# Editing a nanobody against a MORN repeat protein

The target is a MORN repeat variant from Lishizhenia. Its site is mostly a surface of β-strands, with hydrophobic side chains among polar and charged ones.

Target sequence: MKHLKFLTAVLLSTTLVACGSSDEKKENKTEEQSIDLASLPLKDTTDNNIYQEWYEGHKQIKIKGGLDKDGKRHGVWKFYDVDGKDRSITTYKNGLRHGHTVVYYPNGMLNYKGEYDNDSTVGEWKFYMPDGSISKIVNYDEEK

Starting nanobody: EVQLVESGGGLVQAGGSLRLSCVASGIDVSKRLLAWYRQPPGNERDWVATIYKDLTSYADSVKGRFTVSRDNAKNTLYLQMNSLEPEDTATYYCWDDEGDIWGQGTLVTVSS

Modelled complex:
């Protein structure tokens, strides 16, 4: 059972705010579902140290990833656009970007990809145009 | 309902190899971000490896020794573990990101 339970005890008895319409409050049909979602915290960490954050309204996950023992980002982190499409995927080690990163355009095509070593760019980075054609390739290992 | 069932753990000598399996039901492994975590005795659960679409990522401690993969036809996630070290001793879990579902775990013991 999710943390919705620690807040749901009041939902049956409460007045509610549903959509942004100001003409009237229609609590009983739309609000029932909206109230349950709106009562949930927008930021949460599970018992297994998985962080998650939601866009306002709690209908769409915004970012999700694991934490290390000190609460810093660790492992693969995924960031979503408001419509649920992938925005970026980045690997972290103890709070620093470390490993592969991929960033997408809003149309779902690759924007760029590459690798970090503790927040420093390393290796080959590829940058793309929105139509999928390659814009630029940079190899940071040769600059070291 | 989403279920993840790990298998393939056991006792192996250092330098050996082992392949873990995670059979999924209720999801399509080809469309999910899936990961392996491990929990050494007396320690917290640590990230090991992730697979999503064509992306694979590894913790530094296993990079070059472990390979995550999947078989879409069997709806199964794998972890191939080579050059095992005693420090790899842990219970290994698979995890589904979207559902926040964990398997029951499979114990790997690496003897020196």
């Amino acid at each position: 059972m999710k943390h919705l339970k620690f807040l749901t005890a009041v939902l049956l008895s409460t007045t509610l705010v549903a959509c942004g319409s100001s003409d009237e409050k229609k609590e009983n049909k739309t609000e029932e579902q909206s109230i349950d979602l709106a009562s949930l915290p927008l930021k949460d960490t599970t018992d297994n140290n998985i962080y998650q954050e939601w866009y306002e309204g709690h209908k769409q996950i915004k970012i999700k990833g694991g934490l290390d023992k000190d609460g810093k980002r660790h492992g693969v982190w995924k960031f979503y656009d408001v419509d649920g499409k992938d925005r970026s995927i980045t690997t972290y080690k103890n709070g620093l970007r470390h490993g592969h990163t991929v960033v997408y355009y809003p149309n779902g095509m690759l924007n760029y990809k590459g690798e970090y070593d503790n927040d420093s760019t390393v290796g080959e980075w590829k940058f793309y145009m929105p139509d999928g054609s390659i814009s630029k390739i940079v190899n940071y290992d040769e600059e070291k | 309902e989403v279920q993840l069932v790990e298998s393939g753990g056991g006792l192996v000598q250092a330098g050996g190899s082992l392949r873990l399996s995670c059979v999924a039901s209720g999801i399509d492994v080809s469309k999910r971000l899936l990961a392996w975590y491990r929990q050494p005795p007396g320690n917290e659960r640590d990230w090991v490896a992730t697979i999503y679409k064509d992306l694979t990522s590894y913790a530094d401690s296993v990079k070059g020794r472990f390979t995550v993969s999947r078989d879409n036809a069997k709806n199964t996630l794998y972890l191939q573990m080579n050059s095992l070290e005693p420090e790899d001793t842990a219970t290994y879990y698979c995890w589904d990101d979207e559902g926040d579902i964990w398997g029951q775990g499979t114990l790997v013991t690496v003897s020196s």

All structures and outcomes here are predictions rather than laboratory measurements. Numbering is sequential along each chain, following no antibody scheme. Each candidate edits the current lead, initially the starting nanobody.

## 1. L33R + Y52L

Binder L33, in CDR1, grazes target V76 and K78. Binder Y52, in CDR2, hydrogen-bonds to target K78 and D86 and rests against I89. With L33R + Y52L, predicted association seems to deteriorate sharply. No reliable pose emerges to show which edit is responsible.

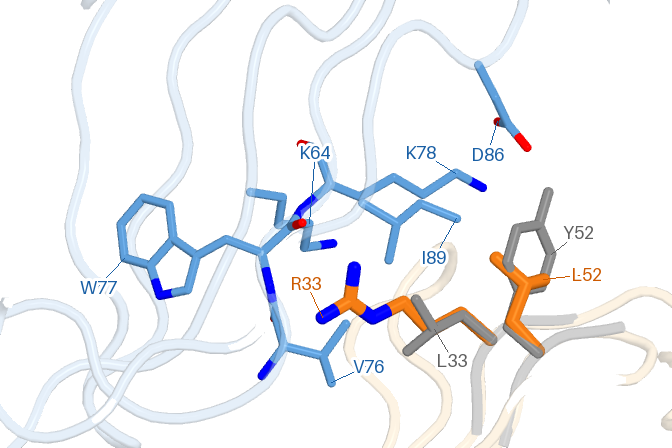
L33R + Y52L overlaid on the earlier pose near target K78, D86 and I89, with old side chains gray, new ones orange and target residues blue. These views use one predicted model apiece and draw its polar contacts as dashes; the description keeps to bonds found in a majority of the models.

## 2. K53Y + W95Y

Binder K53 (CDR2) forms a salt bridge with target D86, and binder W95 (CDR3) lies against target I50. Incorporating K53Y + W95Y is predicted to reduce affinity greatly. The binder's placement becomes uncertain; losing either the charge or the broad indole ring could contribute.

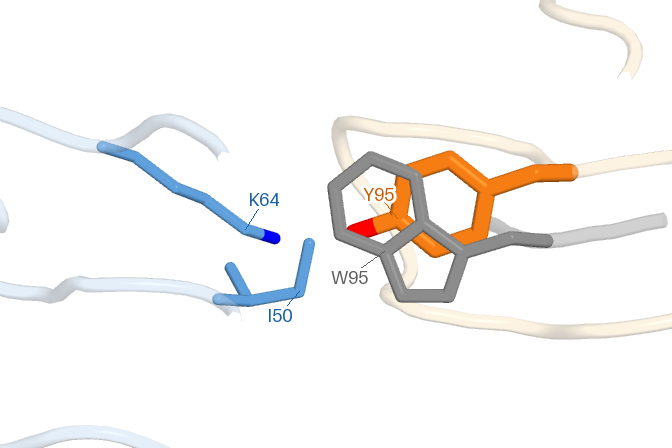
W95Y beside target I50 and K64.

## 3. Y52L + S57T

Binder Y52 hydrogen-bonds to target K78 and D86, and binder S57 (CDR2) to target T91. With Y52L + S57T, predicted affinity will probably fall steeply. No dependable pose results. Leucine cannot make tyrosine's bonds, and threonine's extra methyl may crowd the strands.

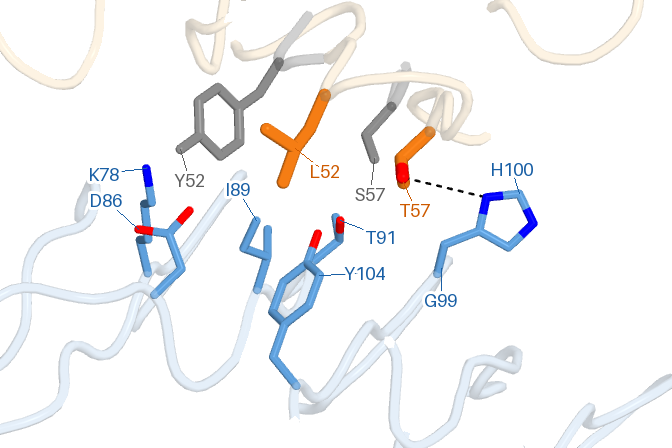
Y52L + S57T near target K78, D86, I89 and T91.

## 4. S57K + D100L

These edits replace the serine bonded to target T91 and a CDR3 aspartate that skims target T46, I50 and K64. The S57K + D100L variant shows much poorer predicted binding. Its pose is unresolved, perhaps because lysine needs more room than serine.

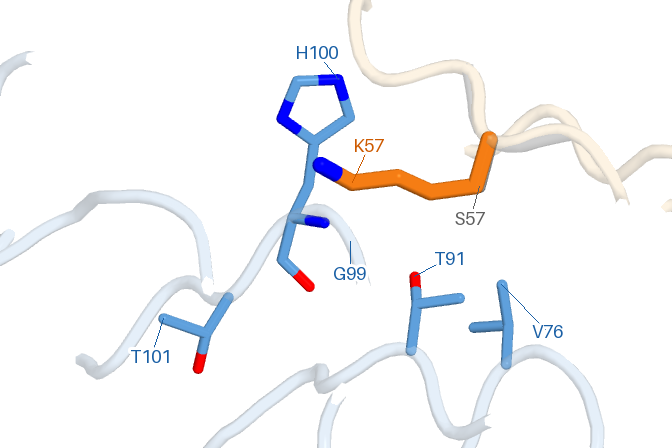
S57K overlaid on the earlier pose near target T91 and H100.

## 5. T50V + Y52F

Binder T50 (CDR2) touches target V76, while binder Y52 bonds to target K78 and D86. Carrying T50V + Y52F, the binder forms a modelled interaction that roughly matches that of the current lead. Both positions keep their packing, and binder F52 also reaches target Y104. Extra packing may offset the lost hydrogen bonds.

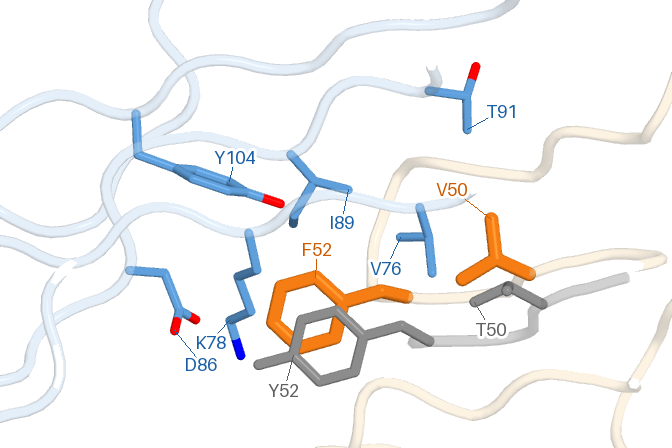
T50V + Y52F among target V76, K78, D86, I89 and Y104.

## 6. L55Q + D100Q

Binder L55 (CDR2) sits against target I89 and H100; binder D100 makes only glancing contact. With L55Q + D100Q, computed association seems to deteriorate badly. No clear pose remains. Polar glutamine may cover target I89 poorly, although the edits cannot be separated.

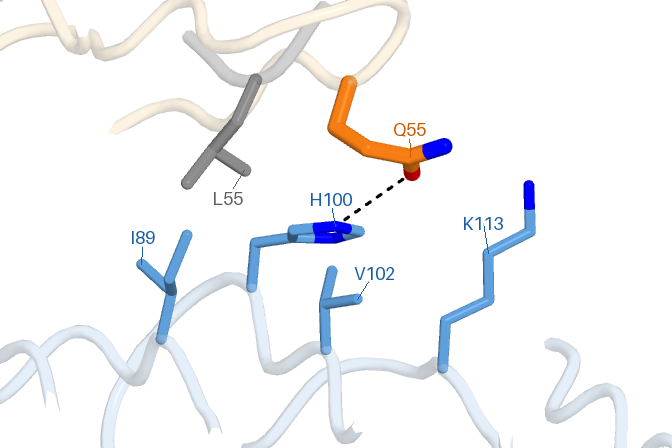
L55Q near target I89, H100 and V102.

## 7. Y52D

This edit puts a short acid in place of the ring contacting target K78, D86 and I89. Incorporating Y52D is predicted to boost affinity greatly, and the candidate becomes the current lead.

Binder D52 only brushes the target, and the salt bridges to target D86 and K64 disappear. However, binder D54 now touches target V102 and hydrogen-bonds to Y104, while binder L33 meets target I89. The loop may settle differently, but the contacts do not readily explain so large a gain.

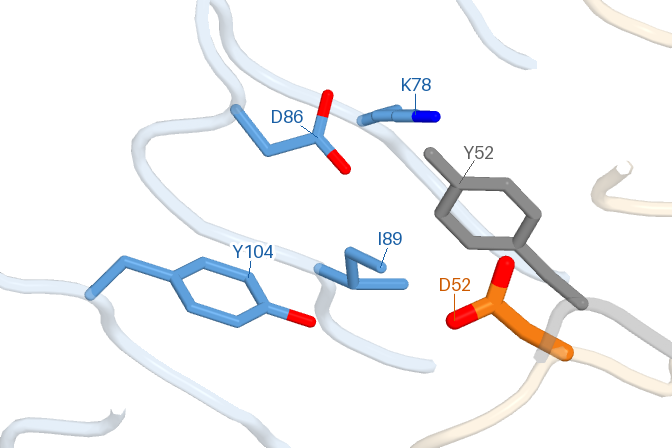
Y52D near target K78, D86, I89 and Y104.

## 8. L33F + D54G

Binder L33 touches target I89, and binder D54 contacts target V102, Y104 and L110. With L33F + D54G, affinity is expected to decrease sharply. The pose is uncertain. Phenylalanine may be too bulky, or glycine may loosen the loop while giving up aspartate's contacts.

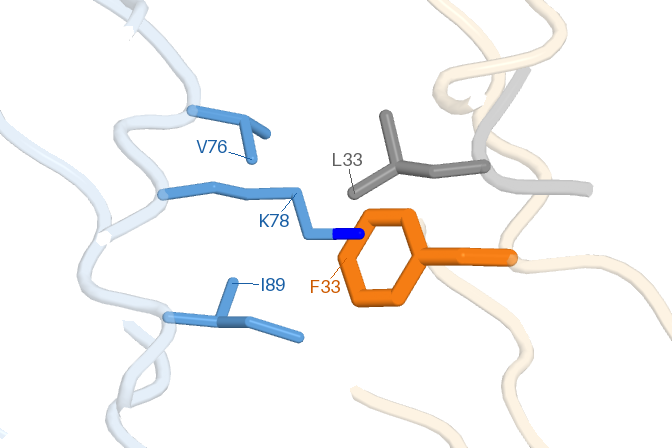
L33F near target V76, K78 and I89.

## 9. L33M + W95K

Binder L33 meets target I89, while binder W95 covers target I50 and K64. The L33M + W95K variant shows poorer predicted binding. Methionine shifts to target V76 and K78, and lysine still touches I50, but binder D97 loses its bond to target Y80. A positive charge near target K64 may be unwelcome.

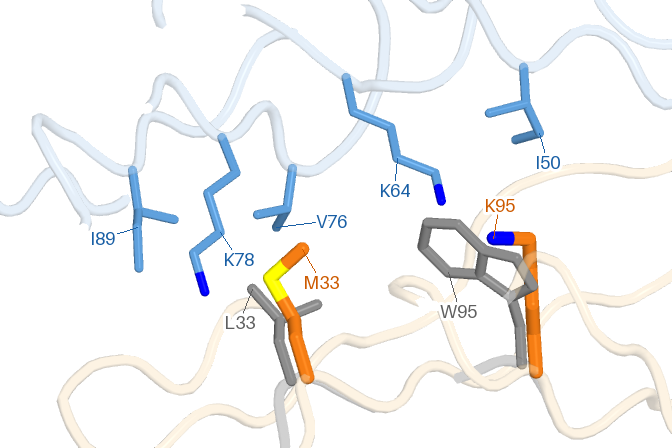
L33M + W95K near target I50, K64, V76 and K78.

## 10. T50F + W95I

Binder T50 rests on target V76, and binder W95 on target I50 and K64. Carrying T50F + W95I, the binder forms a predicted interaction far weaker than the current lead's. Phenylalanine adds contact with target I89, but isoleucine finds no stable partner, suggesting that it lacks tryptophan's reach.

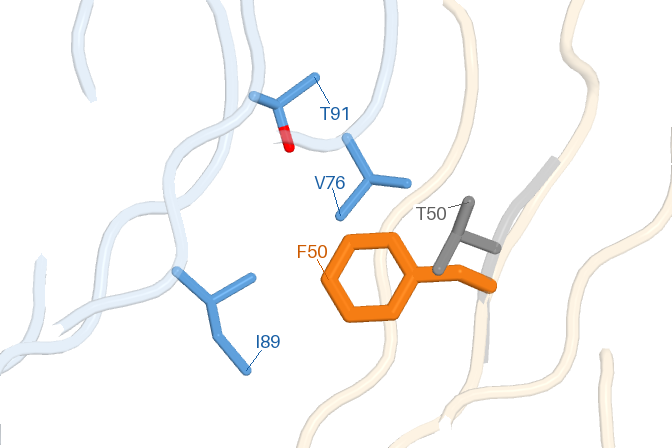
T50F near target V76, I89 and T91.

## 11. L55F + S57A

Binder L55 touches target I89, H100 and V102; binder S57 hydrogen-bonds to target T91. With L55F + S57A, modelled association seems to improve, and both edits join Y52D in the current lead.

Phenylalanine extends to target V76, while alanine stays against T91. Binder D52 and K53 gain salt bridges to target K78 and D86 respectively, though binder D54 loses its bond to target Y104. Broader hydrophobic coverage and charge pairing plausibly help, but neither edit can be credited alone.

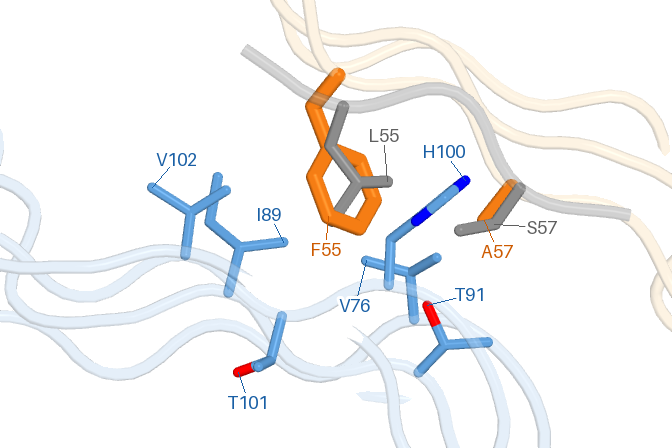
L55F + S57A near target V76, I89, T91, H100 and V102.

## 12. D52P + A57V

Binder D52 pairs with target K78, and binder A57 touches target T91. With D52P + A57V, computed affinity will probably drop steeply. No convincing pose appears. Proline may distort the loop, or branched valine may crowd target T91.

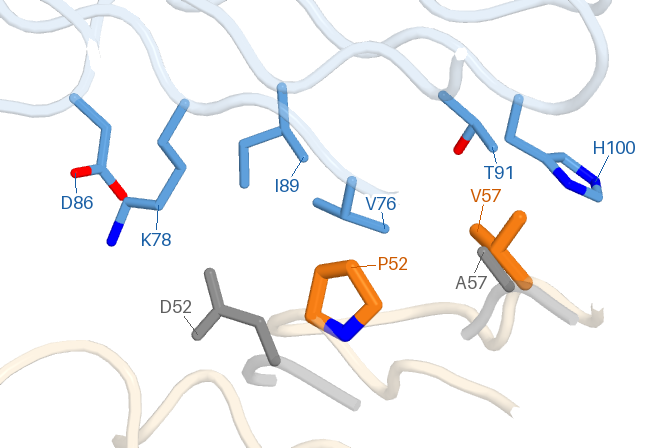
D52P + A57V near target K78, D86 and T91.

## 13. F55N + D100E

Binder F55 spans target V76, I89, H100 and V102; binder D100 grazes target T46 and K64. The F55N + D100E variant shows far poorer predicted binding and cannot be placed reliably. As in candidate 6, lost hydrophobic coverage is plausible, but both candidates also alter binder D100.

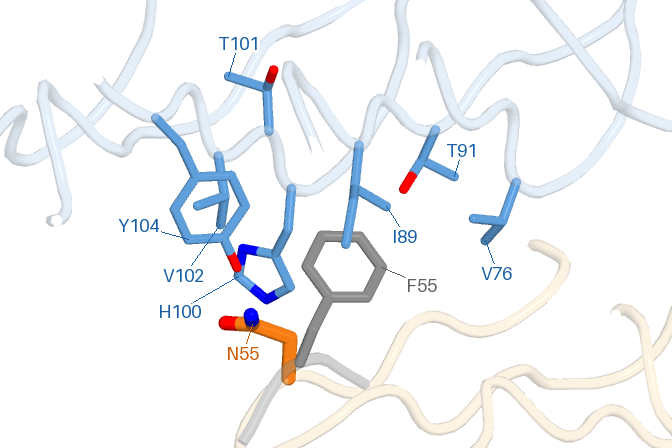
F55N overlaid on the earlier pose near target V76, I89, H100 and V102.

## 14. T50F + D52W

Binder T50 touches target V76, and binder D52 pairs with target K78. Carrying T50F + D52W, the binder forms a weaker modelled interaction than the current lead does. Both new rings reach target I89, while binder F55 loses target V76 and I89, and binder K53 loses its salt bridge. The rings may compete for one patch.

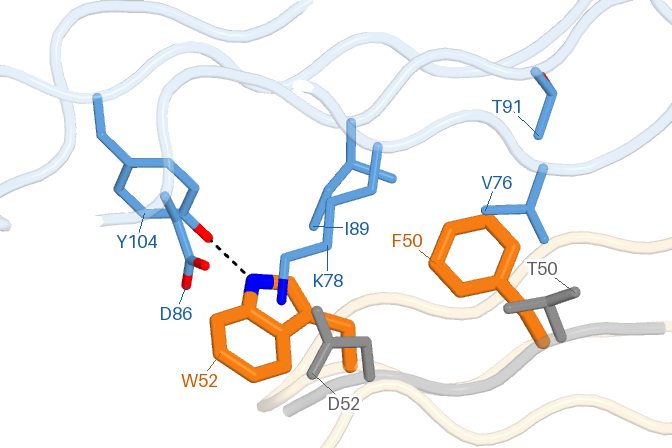
T50F + D52W near target V76, D86, I89 and Y104.

## 15. D52Y + D97Q

Binder D52 pairs with target K78 but sits near negatively charged D86. Binder D97 (CDR3) forms a salt bridge with target K64 and hydrogen-bonds to Y80. Incorporating D52Y + D97Q is predicted to boost affinity, making this the current lead.

Tyrosine regains its bonds to target K78 and D86. Glutamine gives up the salt bridge but keeps the bond to target Y80 and a backbone hydrogen bond with K64. Relieving repulsion may help, yet Y52D is favorable in candidate 7, so either the surrounding edits change the preference or D97Q supplies the gain.

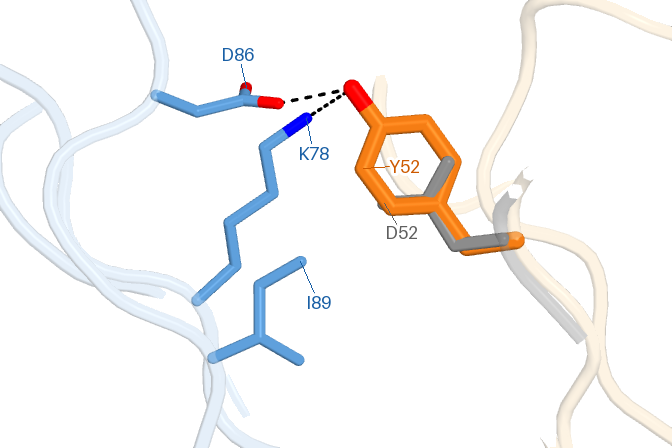
D52Y beside target K78, D86 and I89.

## 16. F55Y + T56N

Binder F55 covers the patch around target I89, and binder T56 (CDR2) brushes target H100. With F55Y + T56N, predicted affinity will probably stay put, so neither edit is kept. Tyrosine preserves the packing and adds hydrogen bonds to target T91 and H100, perhaps only repaying the cost of stripping water from its hydroxyl.

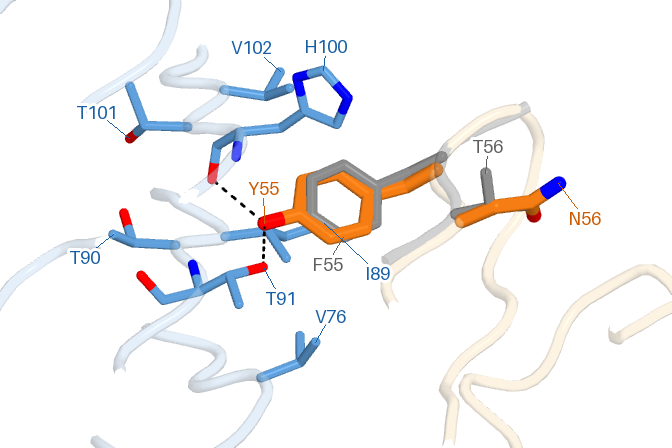
F55Y + T56N near target I89, T91 and H100.

## 17. T50W + Y52E

Binder T50 meets target V76, and binder Y52 bonds to target K78 and D86. The T50W + Y52E variant shows essentially unchanged predicted binding, and the current lead stands. Tryptophan reaches target I89 and hydrogen-bonds to T91. Glutamate pairs with target K78 but approaches D86, whose salt bridge disappears. Gains and losses may cancel.

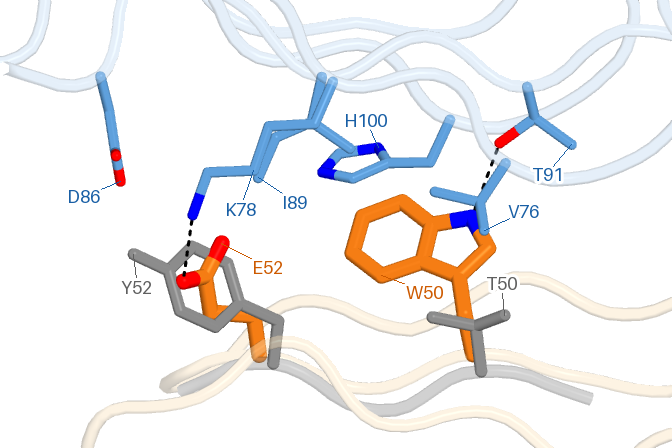
T50W + Y52E near target K78, D86, I89 and T91.

## 18. T50W + K53R

Binder T50 contacts target V76, and binder K53 pairs with target D86. Carrying T50W + K53R, the binder forms a predicted interaction about equal to that of the current lead, which is retained. Arginine preserves the salt bridge, and tryptophan again reaches target I89 and T91. Binder W47 loses target V76, possibly offsetting those additions.

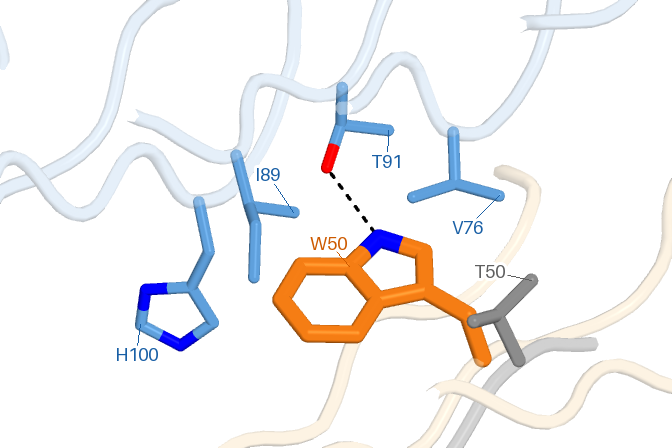
T50W near target V76, I89 and T91.

## What the target wants

The best design is candidate 15, predicted to bind far better than the start, with a confidently modelled interface. It carries L55F + S57A + D97Q, position 52 having returned to tyrosine.

Final sequence: EVQLVESGGGLVQAGGSLRLSCVASGIDVSKRLLAWYRQPPGNERDWVATIYKDFTAYADSVKGRFTVSRDNAKNTLYLQMNSLEPEDTATYYCWDQEGDIWGQGTLVTVSS

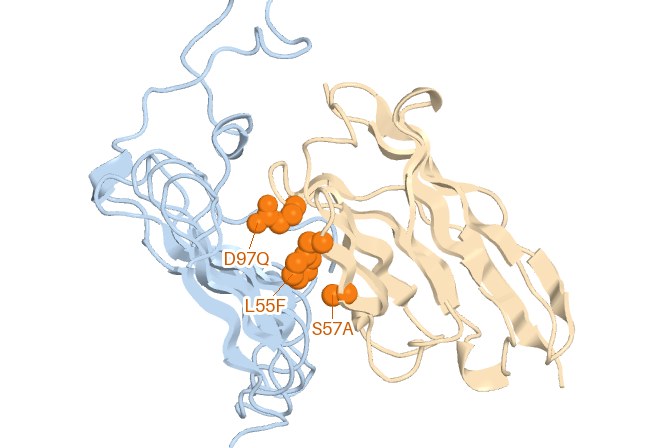
The final complex, with the target pale blue, the binder pale orange and the side chains that differ from the start as orange spheres.

The predictions favor an aromatic ring at binder position 55 over target V76, I89, H100 and V102, together with a small residue at binder position 57. They also favor tryptophan at 95 against target I50, and a hydrogen-bonding side chain at 97 beside target K64 and Y80. Binder position 52 seems to depend on context: in the final design, tyrosine links target K78 and D86, while a positive residue at binder position 53 pairs with D86.

The unedited framework also contributes. Binder W47 covers target G75, V76 and T91, binder W102 meets target N48 and I50, and binder D60 pairs with target K93.

Candidates fare poorly with amides at 55, anything larger than serine at 57, leucine or proline at 52, or replacements of binder L33, W95 or D100, and extra bulk at 50 brings no net gain. These cautions all come from paired edits, so the predictions argue against those combinations more firmly than against any single residue.